Designing a minibinder against urease accessory protein UreE

This site on UreE from Rhodospirillales asks a binder to cover scattered hydrophobic side chains while accommodating the charges and exposed backbone between them. The surface is made of strands and loops, and the binder must match its mixed chemistry with three helices in 89 residues.

Target sequence: MTRAVALHPAGTWPRSTEAGTVTLAAADRHRRRVMLTGDDGAPFLLDLPRAQQMKDGDGLELDIGGFIRVVAAPEEVIDISCRTEAELARISWHIGNRHVPVQILPNRVLRVGMDHVLMTLLDGQGVQAWRRRAPFQPEPGAYDPHGLIDAPAPVVRRA

Starting binder: GEEEGEEYQLSPEEYEELKQLLRKNRSILKKLEELEEKGVDENSPEYQRLRRQLLQVRREFQRFFKNLAEFMSFEEIEKFFKEFLKKNQ

A model of the two together, with the target as the first chain:
């Protein structure tokens, strides 16, 4: 089978030689070695030298040449709009204490994956939160492997 | 009992088929790079034709490996193809 052997940041790899795409949720974008299925249905082995976070637009270099472009899948998220820097800090602390991956957005917005318990708690505290579908790019957690903290990995992933 | 290899060996015809796939794949990639260097629009018919050919070759690789998987383990195919790529620079 063909292998993806290196990850190249978006904008740094030749788009002319894009041979396909792979669409992945955030939980599946921090891996070293796993069988993936391209959006065209063709399997390939992700086999990176070390576990790396794959971001939207990154290029996976194939051992036969050419690249597979990473596409961040839209997924269910909660956008939390904090009114003040103090509220932002407090909510960030609670999220960190729960070991929930978080993306920090402009204008005091925090993005987390959809979690019905968290949504209920935020509503109870009067914190403004919005459910939506969007790409999710959590801040680099200190080596927080997919599925080890709060939620199981999606069924399609293997060790 | 350990003197019998468990590895499937490709026929000369199978090996040559894989070499031709690799050559075709590399040829298409080189042509795409040449078009990019010349500033050819990626929506041009020539560019689109080459990208369709690249996709087709990638699918031929997958078909080839799927057939090998009937006789070889995943690890055997991986080891074989790494060595194959080294030999067929």
């Amino acid at each position: 089978m063909t292998r993806a052997v290196a990850l190249h940041p978006a904008g740094t790899w030749p788009r002319s030689t894009e041979a396909g795409t792979v669409t992945l949720a955030a939980a599946d974008r921090h891996r070293r070695r796993v069988m993936l299925t391209g959006d065209d249905g063709a399997p390939f082995l992700l086999d990176l030298p070390r576990a790396q976070q794959m971001k939207d637009g990154d290029g996976l270099e194939l051992d036969i040449g050419g690249f597979i472009r990473v596409v961040a899948a839209p997924e269910e998220v909660i956008d939390i709009s904090c009114r003040t820097e103090a509220e932002l800090a407090r909510i960030s602390w609670h999220i960190g204490n729960r070991h929930v991956p978080v993306q920090i957005l402009p204008n005091r917005v925090l993005r987390v994956g959809m979690d019905h318990v968290l949504m209920t708690l935020l509503d109870g505290q009067g914190v403004q939160a919005w459910r939506r579908r969007a790409p999710f790019q959590p801040e680099p957690g200190a080596y927080d492997p997919h599925g080890l903290i709060d939620a199981p990995a999606p069924v399609v992933r293997r060790a | 009992g350990e003197e019998e290899g468990e590895e499937y060996q490709l026929s000369p015809e199978e090996y040559e088929e894989l070499k031709q796939l690799l050559r075709k794949n590399r040829s298409i990639l080189k042509k795409l790079e040449e078009l990019e260097e010349k500033g050819v629009d990626e929506n041009s018919p020539e560019y689109q034709r080459l990208r369709r050919q690249l996709l087709q070759v990638r699918r031929e690789f997958q078909r080839f490996f799927k057939n090998l998987a009937e006789f070889m383990s995943f690890e055997e195919i991986e080891k074989f193809f790494k060595e194959f790529l080294k030999k067929n620079q």

At the outset, helix 1 lies against the target's S16–T17 loop and I64–G66 segment. Helix 2 runs from target S16 past A19 and D40 to P43, and helix 3 meets target M1, M35 and L45 and the charged R3, R33 and D47. All structures and binding effects here are computed predictions, not measurements. Each candidate is made from the best design so far, the reference, and its substitutions are carried forward only if it improves on that design.

1. L29M, in helix 1, is expected to reduce affinity sharply. The leucine rests against target T17, G65 and G66, whereas the methionine candidate cannot be placed reliably. A compact, branched side chain may suit this glycine-lined surface better than a longer, flexible one.

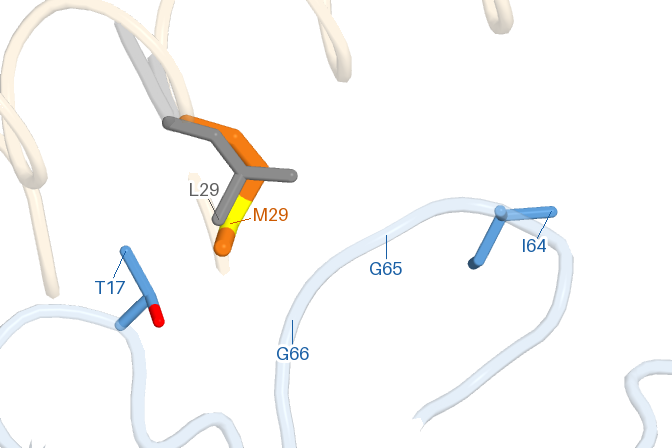
L29M laid onto the reference pose, with the old side chain gray, the new one orange, and target T17, I64, G65 and G66 blue. The close-ups each come from a single predicted structure, whose polar contacts are dashed; only those that persist from model to model count as bonds in the text.

2. Together, E36Y/F81Y are expected to reduce affinity greatly. Binder E36 in helix 1 hydrogen-bonds to target S16, and binder F81 in helix 3 covers target I64. No dependable complex emerges with the tyrosines. Either a disturbed hydrogen bond or a hydroxyl pressed against a nonpolar surface could be responsible.

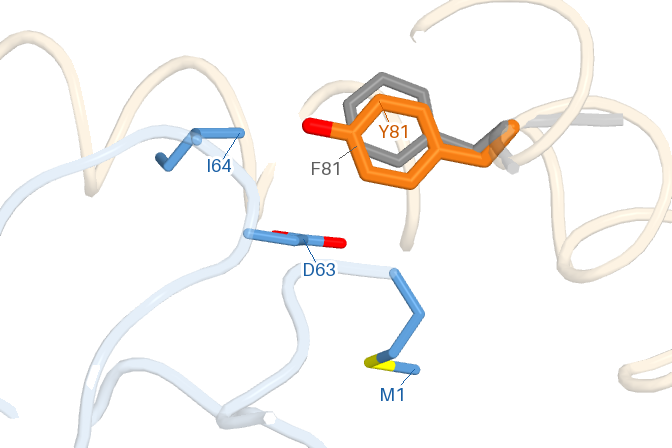
F81Y beside target M1, D63 and I64.

3. Q62K, in helix 2, is expected to reduce affinity substantially. The glutamine lies over target A42 and P43. Lysine adds length and a positive charge, but this candidate's position on the target is uncertain, and the contacts do not explain the loss.

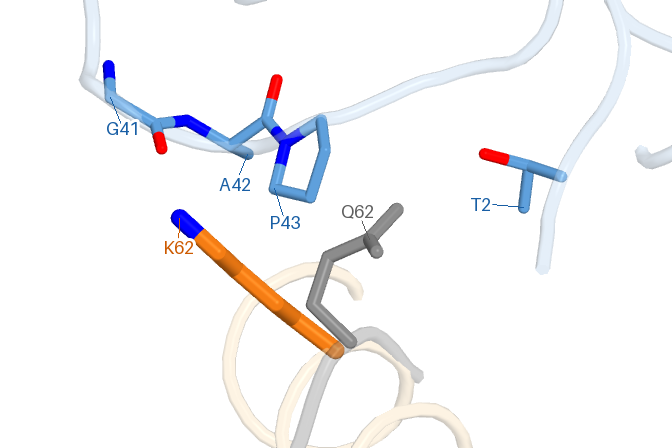
Q62K laid onto the reference pose, near target G41, A42 and P43.

4. With N25F/F81R, the expectation is much reduced affinity. Binder N25 in helix 1 hydrogen-bonds to the backbone of target I64, the residue that binder F81 covers. Phenylalanine cannot make that bond, and arginine brings charge to a hydrophobic contact. Either might explain why no convincing binding mode is found.

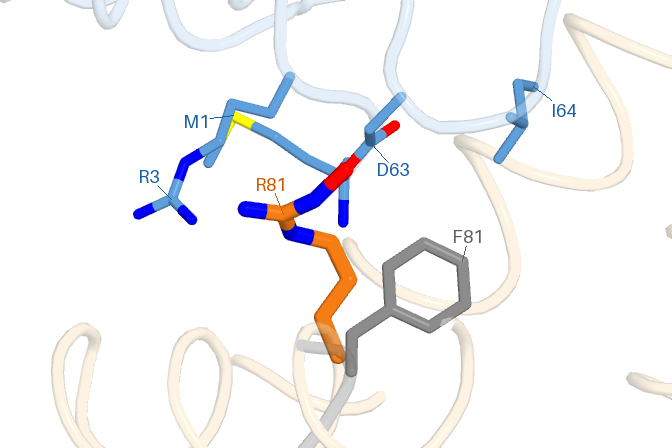
F81R with target M1, R3, D63 and I64.

5. E33Y, in helix 1, is expected to leave affinity about the same, so the reference stands. The glutamate's contact with target T17 gives way to a tyrosine that only grazes target S16, while binder E36 picks up target P14. Position 33 seems to contribute little.

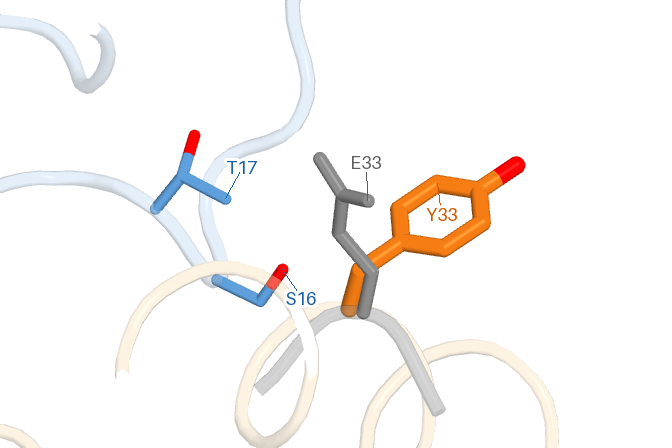
E33Y next to target S16 and T17.

6. The helix 3 substitution E78L is expected to reduce affinity severely. The glutamate forms a salt bridge with target R33, although it also sits near the like-charged target D47. With leucine there is no trustworthy placement, suggesting that a nonpolar side chain is a poor match for this charged patch.

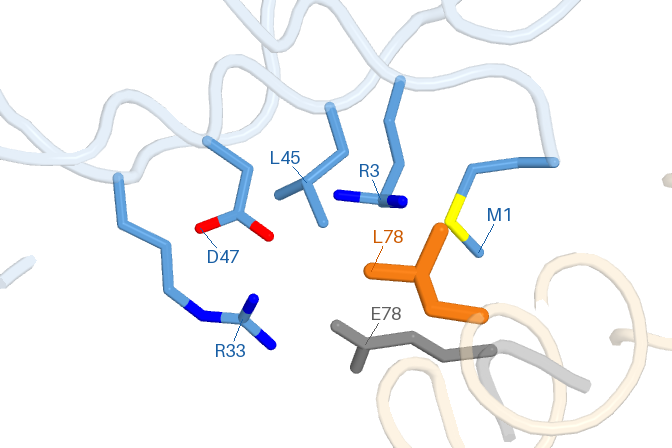
E78L laid onto the reference pose, among target R3, R33, L45 and D47.

7. Y47F/E78K is expected to reduce affinity by a wide margin. Binder Y47 in helix 2, which touches target S16, loses its hydroxyl, and the charge facing target R33 is reversed. The resulting complex is too uncertain to interpret. Repulsion from that arginine is plausible, but the two effects are not separated.

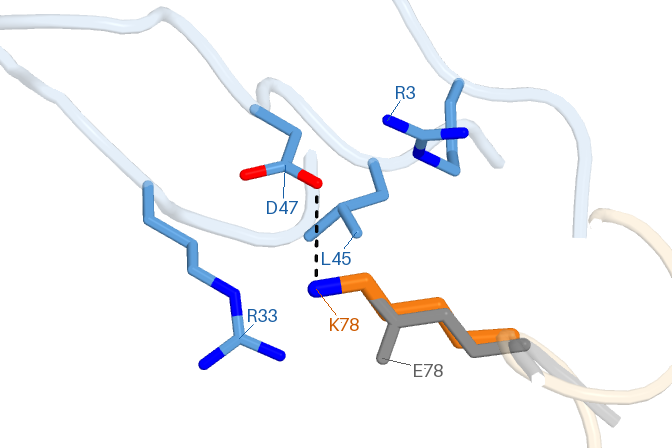
E78K with target R3, R33, L45 and D47.

8. Combining R59H/F74M is expected to reduce affinity markedly. In helix 2, binder R59 scarcely reaches target D40, whereas histidine contacts both D40 and A42, and binder R58 gains target I68. In helix 3, however, F74 spans target M1, M35 and L45, and methionine keeps only M1. Losing the broad aromatic face may outweigh the gains, though the histidine could also be at fault.

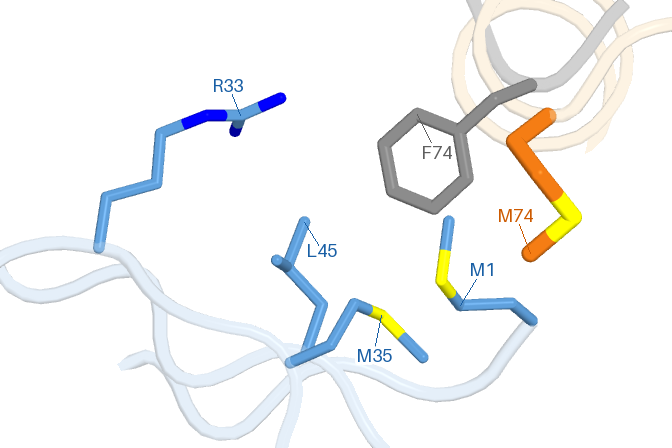
F74M beside target M1, R33, M35 and L45.

9. Greatly reduced affinity is expected from R51E/L54E, both in helix 2. Binder R51 pairs with target E18, and binder L54 sits on target A19. The candidate has no well-defined position on the target, perhaps because it puts two carboxylates near an acidic residue while giving up a salt bridge and a nonpolar contact.

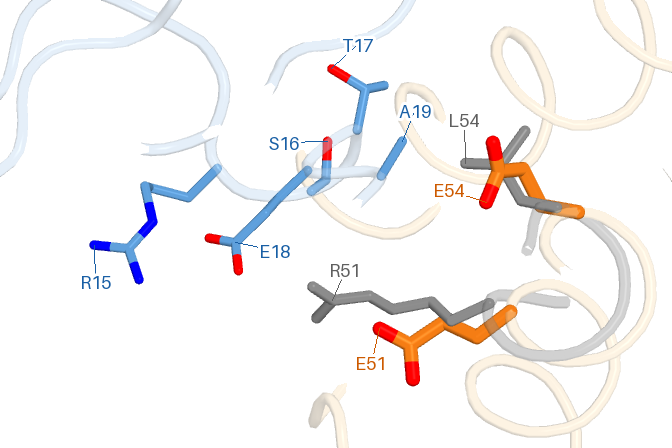
R51E/L54E laid onto the reference pose, along target R15 to A19.

10. L29E/K82Q is expected to reduce affinity heavily. It puts charge where binder L29 meets target T17, G65 and G66, and removes it where binder K82, in helix 3, leans on the like-charged target R3. No reliable complex results. Candidate 1 makes the lost leucine a likely cause, without clearing the glutamine.

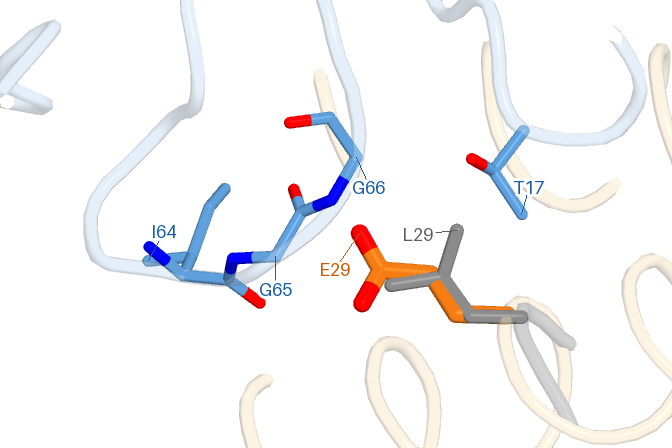
L29E laid onto the reference pose, by target T17, I64, G65 and G66.

11. Q62K/F74Y is expected to enhance affinity, and this candidate becomes the reference. Where binder Q62 lay on target A42 and P43, lysine lies on G41 and A42 and hydrogen-bonds to the backbone of target D40. Binder Y74 keeps target M1 and M35 but gives up L45. Farther away, binder L32 and E36 gain backbone-mediated hydrogen bonds with target S16, E36 reaches target P14, and binder L55 leaves target D40. Since Q62K alone fares badly, the lysine apparently depends on the tyrosine. F74Y is not tested alone, so its own share is unknown.

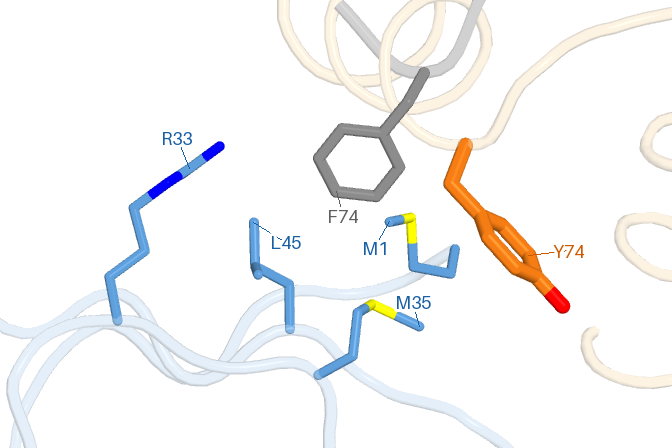
F74Y beside target M1, R33, M35 and L45.

12. In helix 3, E78I/K82D is expected to reduce affinity steeply. In the reference, E78 touches target M1 and L45 and bridges to target R33, while K82 lies against target R3. Aspartate might seem a better partner for that arginine, yet the candidate finds no credible placement. Removing E78 is again the common thread, although the aspartate may contribute.

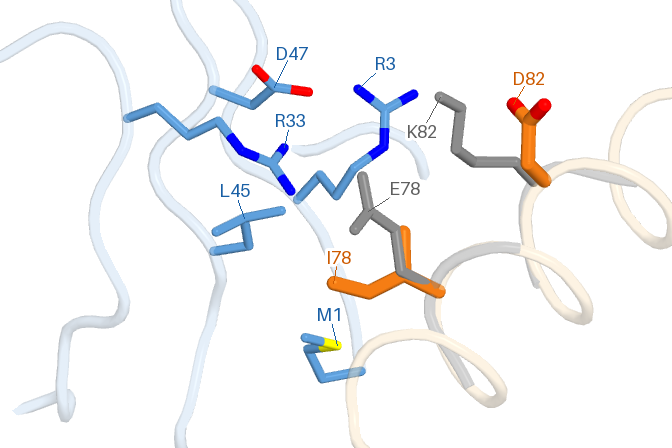
E78I/K82D laid onto the reference pose, with target M1, R3, R33, L45 and D47.

13. For K82R, affinity is expected to be essentially unchanged, and lysine stays. Arginine still rests on target R3 and adds a salt bridge to target D47, but also approaches the positive target R33. Binder E78 loses its bridge to R33, and binder L32 and E36 lose their backbone-mediated bonds with target S16. The gains and losses appear to cancel.

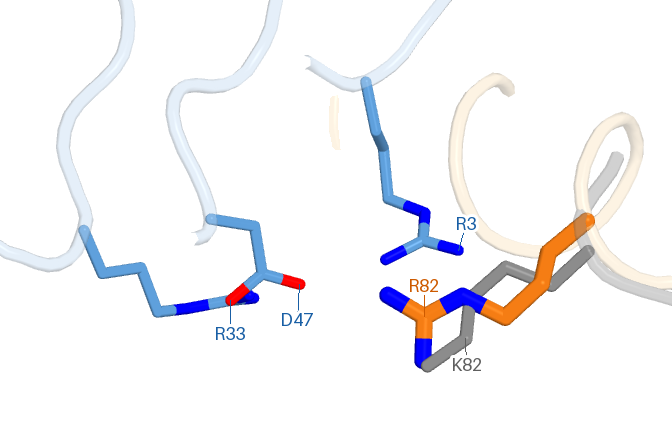
K82R among target R3, R33 and D47.

14. Y47R is expected to make little difference to affinity and is not kept. The tyrosine lies against target S16, which arginine merely brushes, and binder E36 and R51 lose hydrogen bonds to that serine's backbone. Neither the ring nor those particular bonds seem essential.

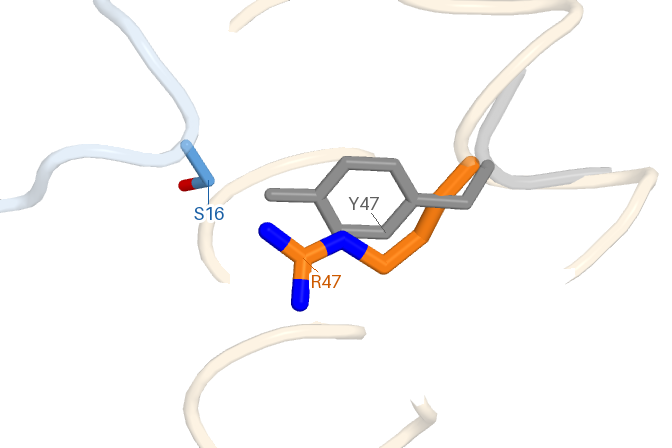
Y47R near target S16.

15. The helix 2 substitution L54F is expected to enhance affinity and is carried into the reference. Phenylalanine contacts target T17 and A19, just as leucine does, but its surroundings adjust. Binder L32, L55 and R58 gain contacts with target T17, A19 and I64, respectively, while binder L22, L29 and E33 lose theirs with target I64, G66 and T17. The larger ring may fill this nonpolar spot more fully and seat the helices a little differently.

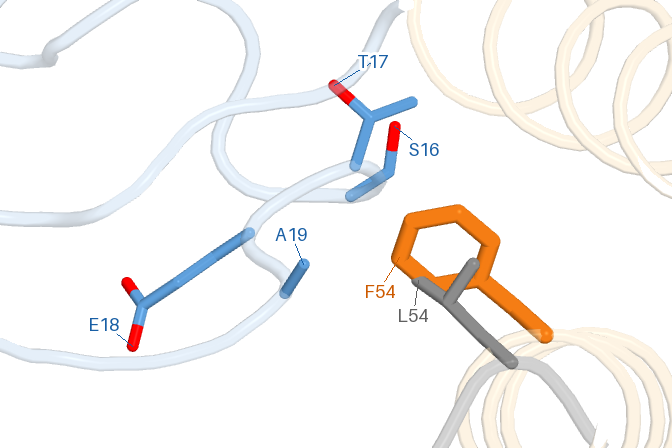
L54F against target S16, T17, E18 and A19.

16. No appreciable change in affinity is expected from E2N, so the reference is retained. The position is in the binder's N-terminal loop, where neither side chain makes a lasting contact with the target, which presumably explains why removing the charge matters so little.

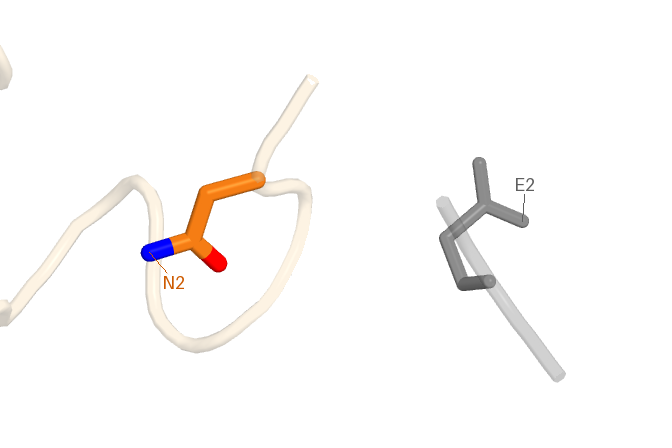
E2N with the old binder laid onto the new pose and no target residue close enough to draw.

17. E36D/R58I is expected to reduce affinity strongly. The shorter aspartate keeps a hydrogen bond to target S16 but loses the backbone bond and the packing against target P14 and S16. In helix 2, binder R58 covers target A19 and I64 and hydrogen-bonds to the backbone of G65, whereas isoleucine retains only A19. Binder L32 also loses its packing against target S16 and T17, and binder L55 leaves target A19, although binder F65 gains target T2. Lost reach at either position could explain the result.

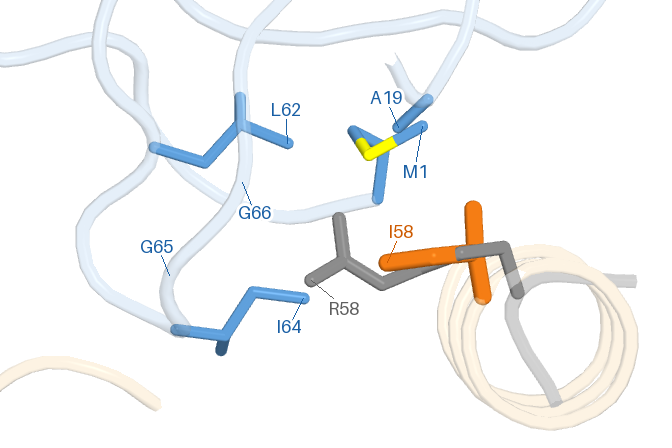
R58I with target A19, L62, I64, G65 and G66.

18. I77R, in helix 3, is expected to reduce affinity drastically. The isoleucine makes only glancing contact with target M1, yet the arginine candidate cannot be positioned with any certainty. So slight a contact does not explain the loss, and the charge may instead disturb the binder's own packing.

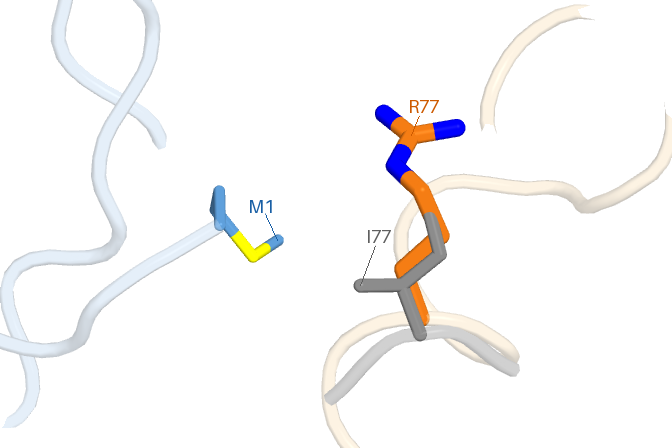
I77R laid onto the reference pose, near target M1.

The best design is candidate 15, which carries L54F/Q62K/F74Y. Its interface is predicted with confidence, and the substitutions together are expected to enhance affinity greatly over the starting binder.

Final binder: GEEEGEEYQLSPEEYEELKQLLRKNRSILKKLEELEEKGVDENSPEYQRLRRQFLQVRREFKRFFKNLAEFMSYEEIEKFFKEFLKKNQ

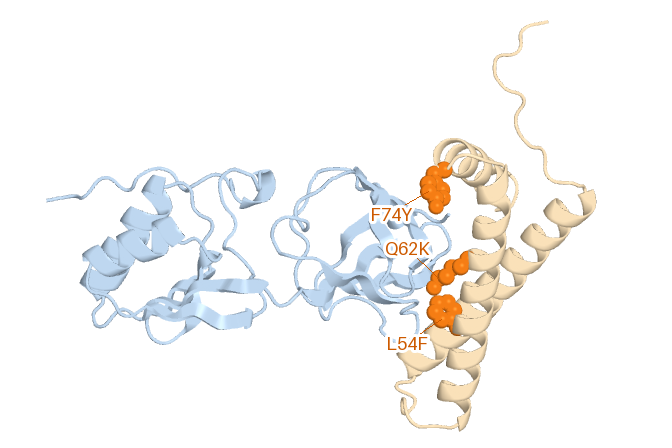
The final complex, with the target pale blue, the binder pale orange and the L54F/Q62K/F74Y side chains as orange spheres.

The predictions favor a binder that covers the target's nonpolar patches and reaches its loop backbones with long polar side chains. Over target T17 and A19, they prefer phenylalanine to leucine at binder position 54, with leucine at 29 against target T17 and G65. Over target M1 and M35, they favor tyrosine at 74, in combination with a lysine at 62 that forms a salt bridge to target D40 in the final model. Binder F61, F81 and L85 supply hydrophobic cover for target I64.

Among the polar positions, the predictions favor keeping glutamate at 78 opposite target R33. They also support binder E36 at target S16, R51 at the S16 and E18 backbone, and N25 and R58 at the I64 and G65 backbone, though that evidence, like that for F81, comes only from paired substitutions. They argue against methionine at 29, arginine at 77 and lysine at 62 on its own, and more tentatively against charging the hydrophobic positions 29, 54 and 81 or removing the ring at 74. The substitutions tried at binder positions 2 and 33, along with arginine at 47 or 82, are tolerated but bring no predicted gain.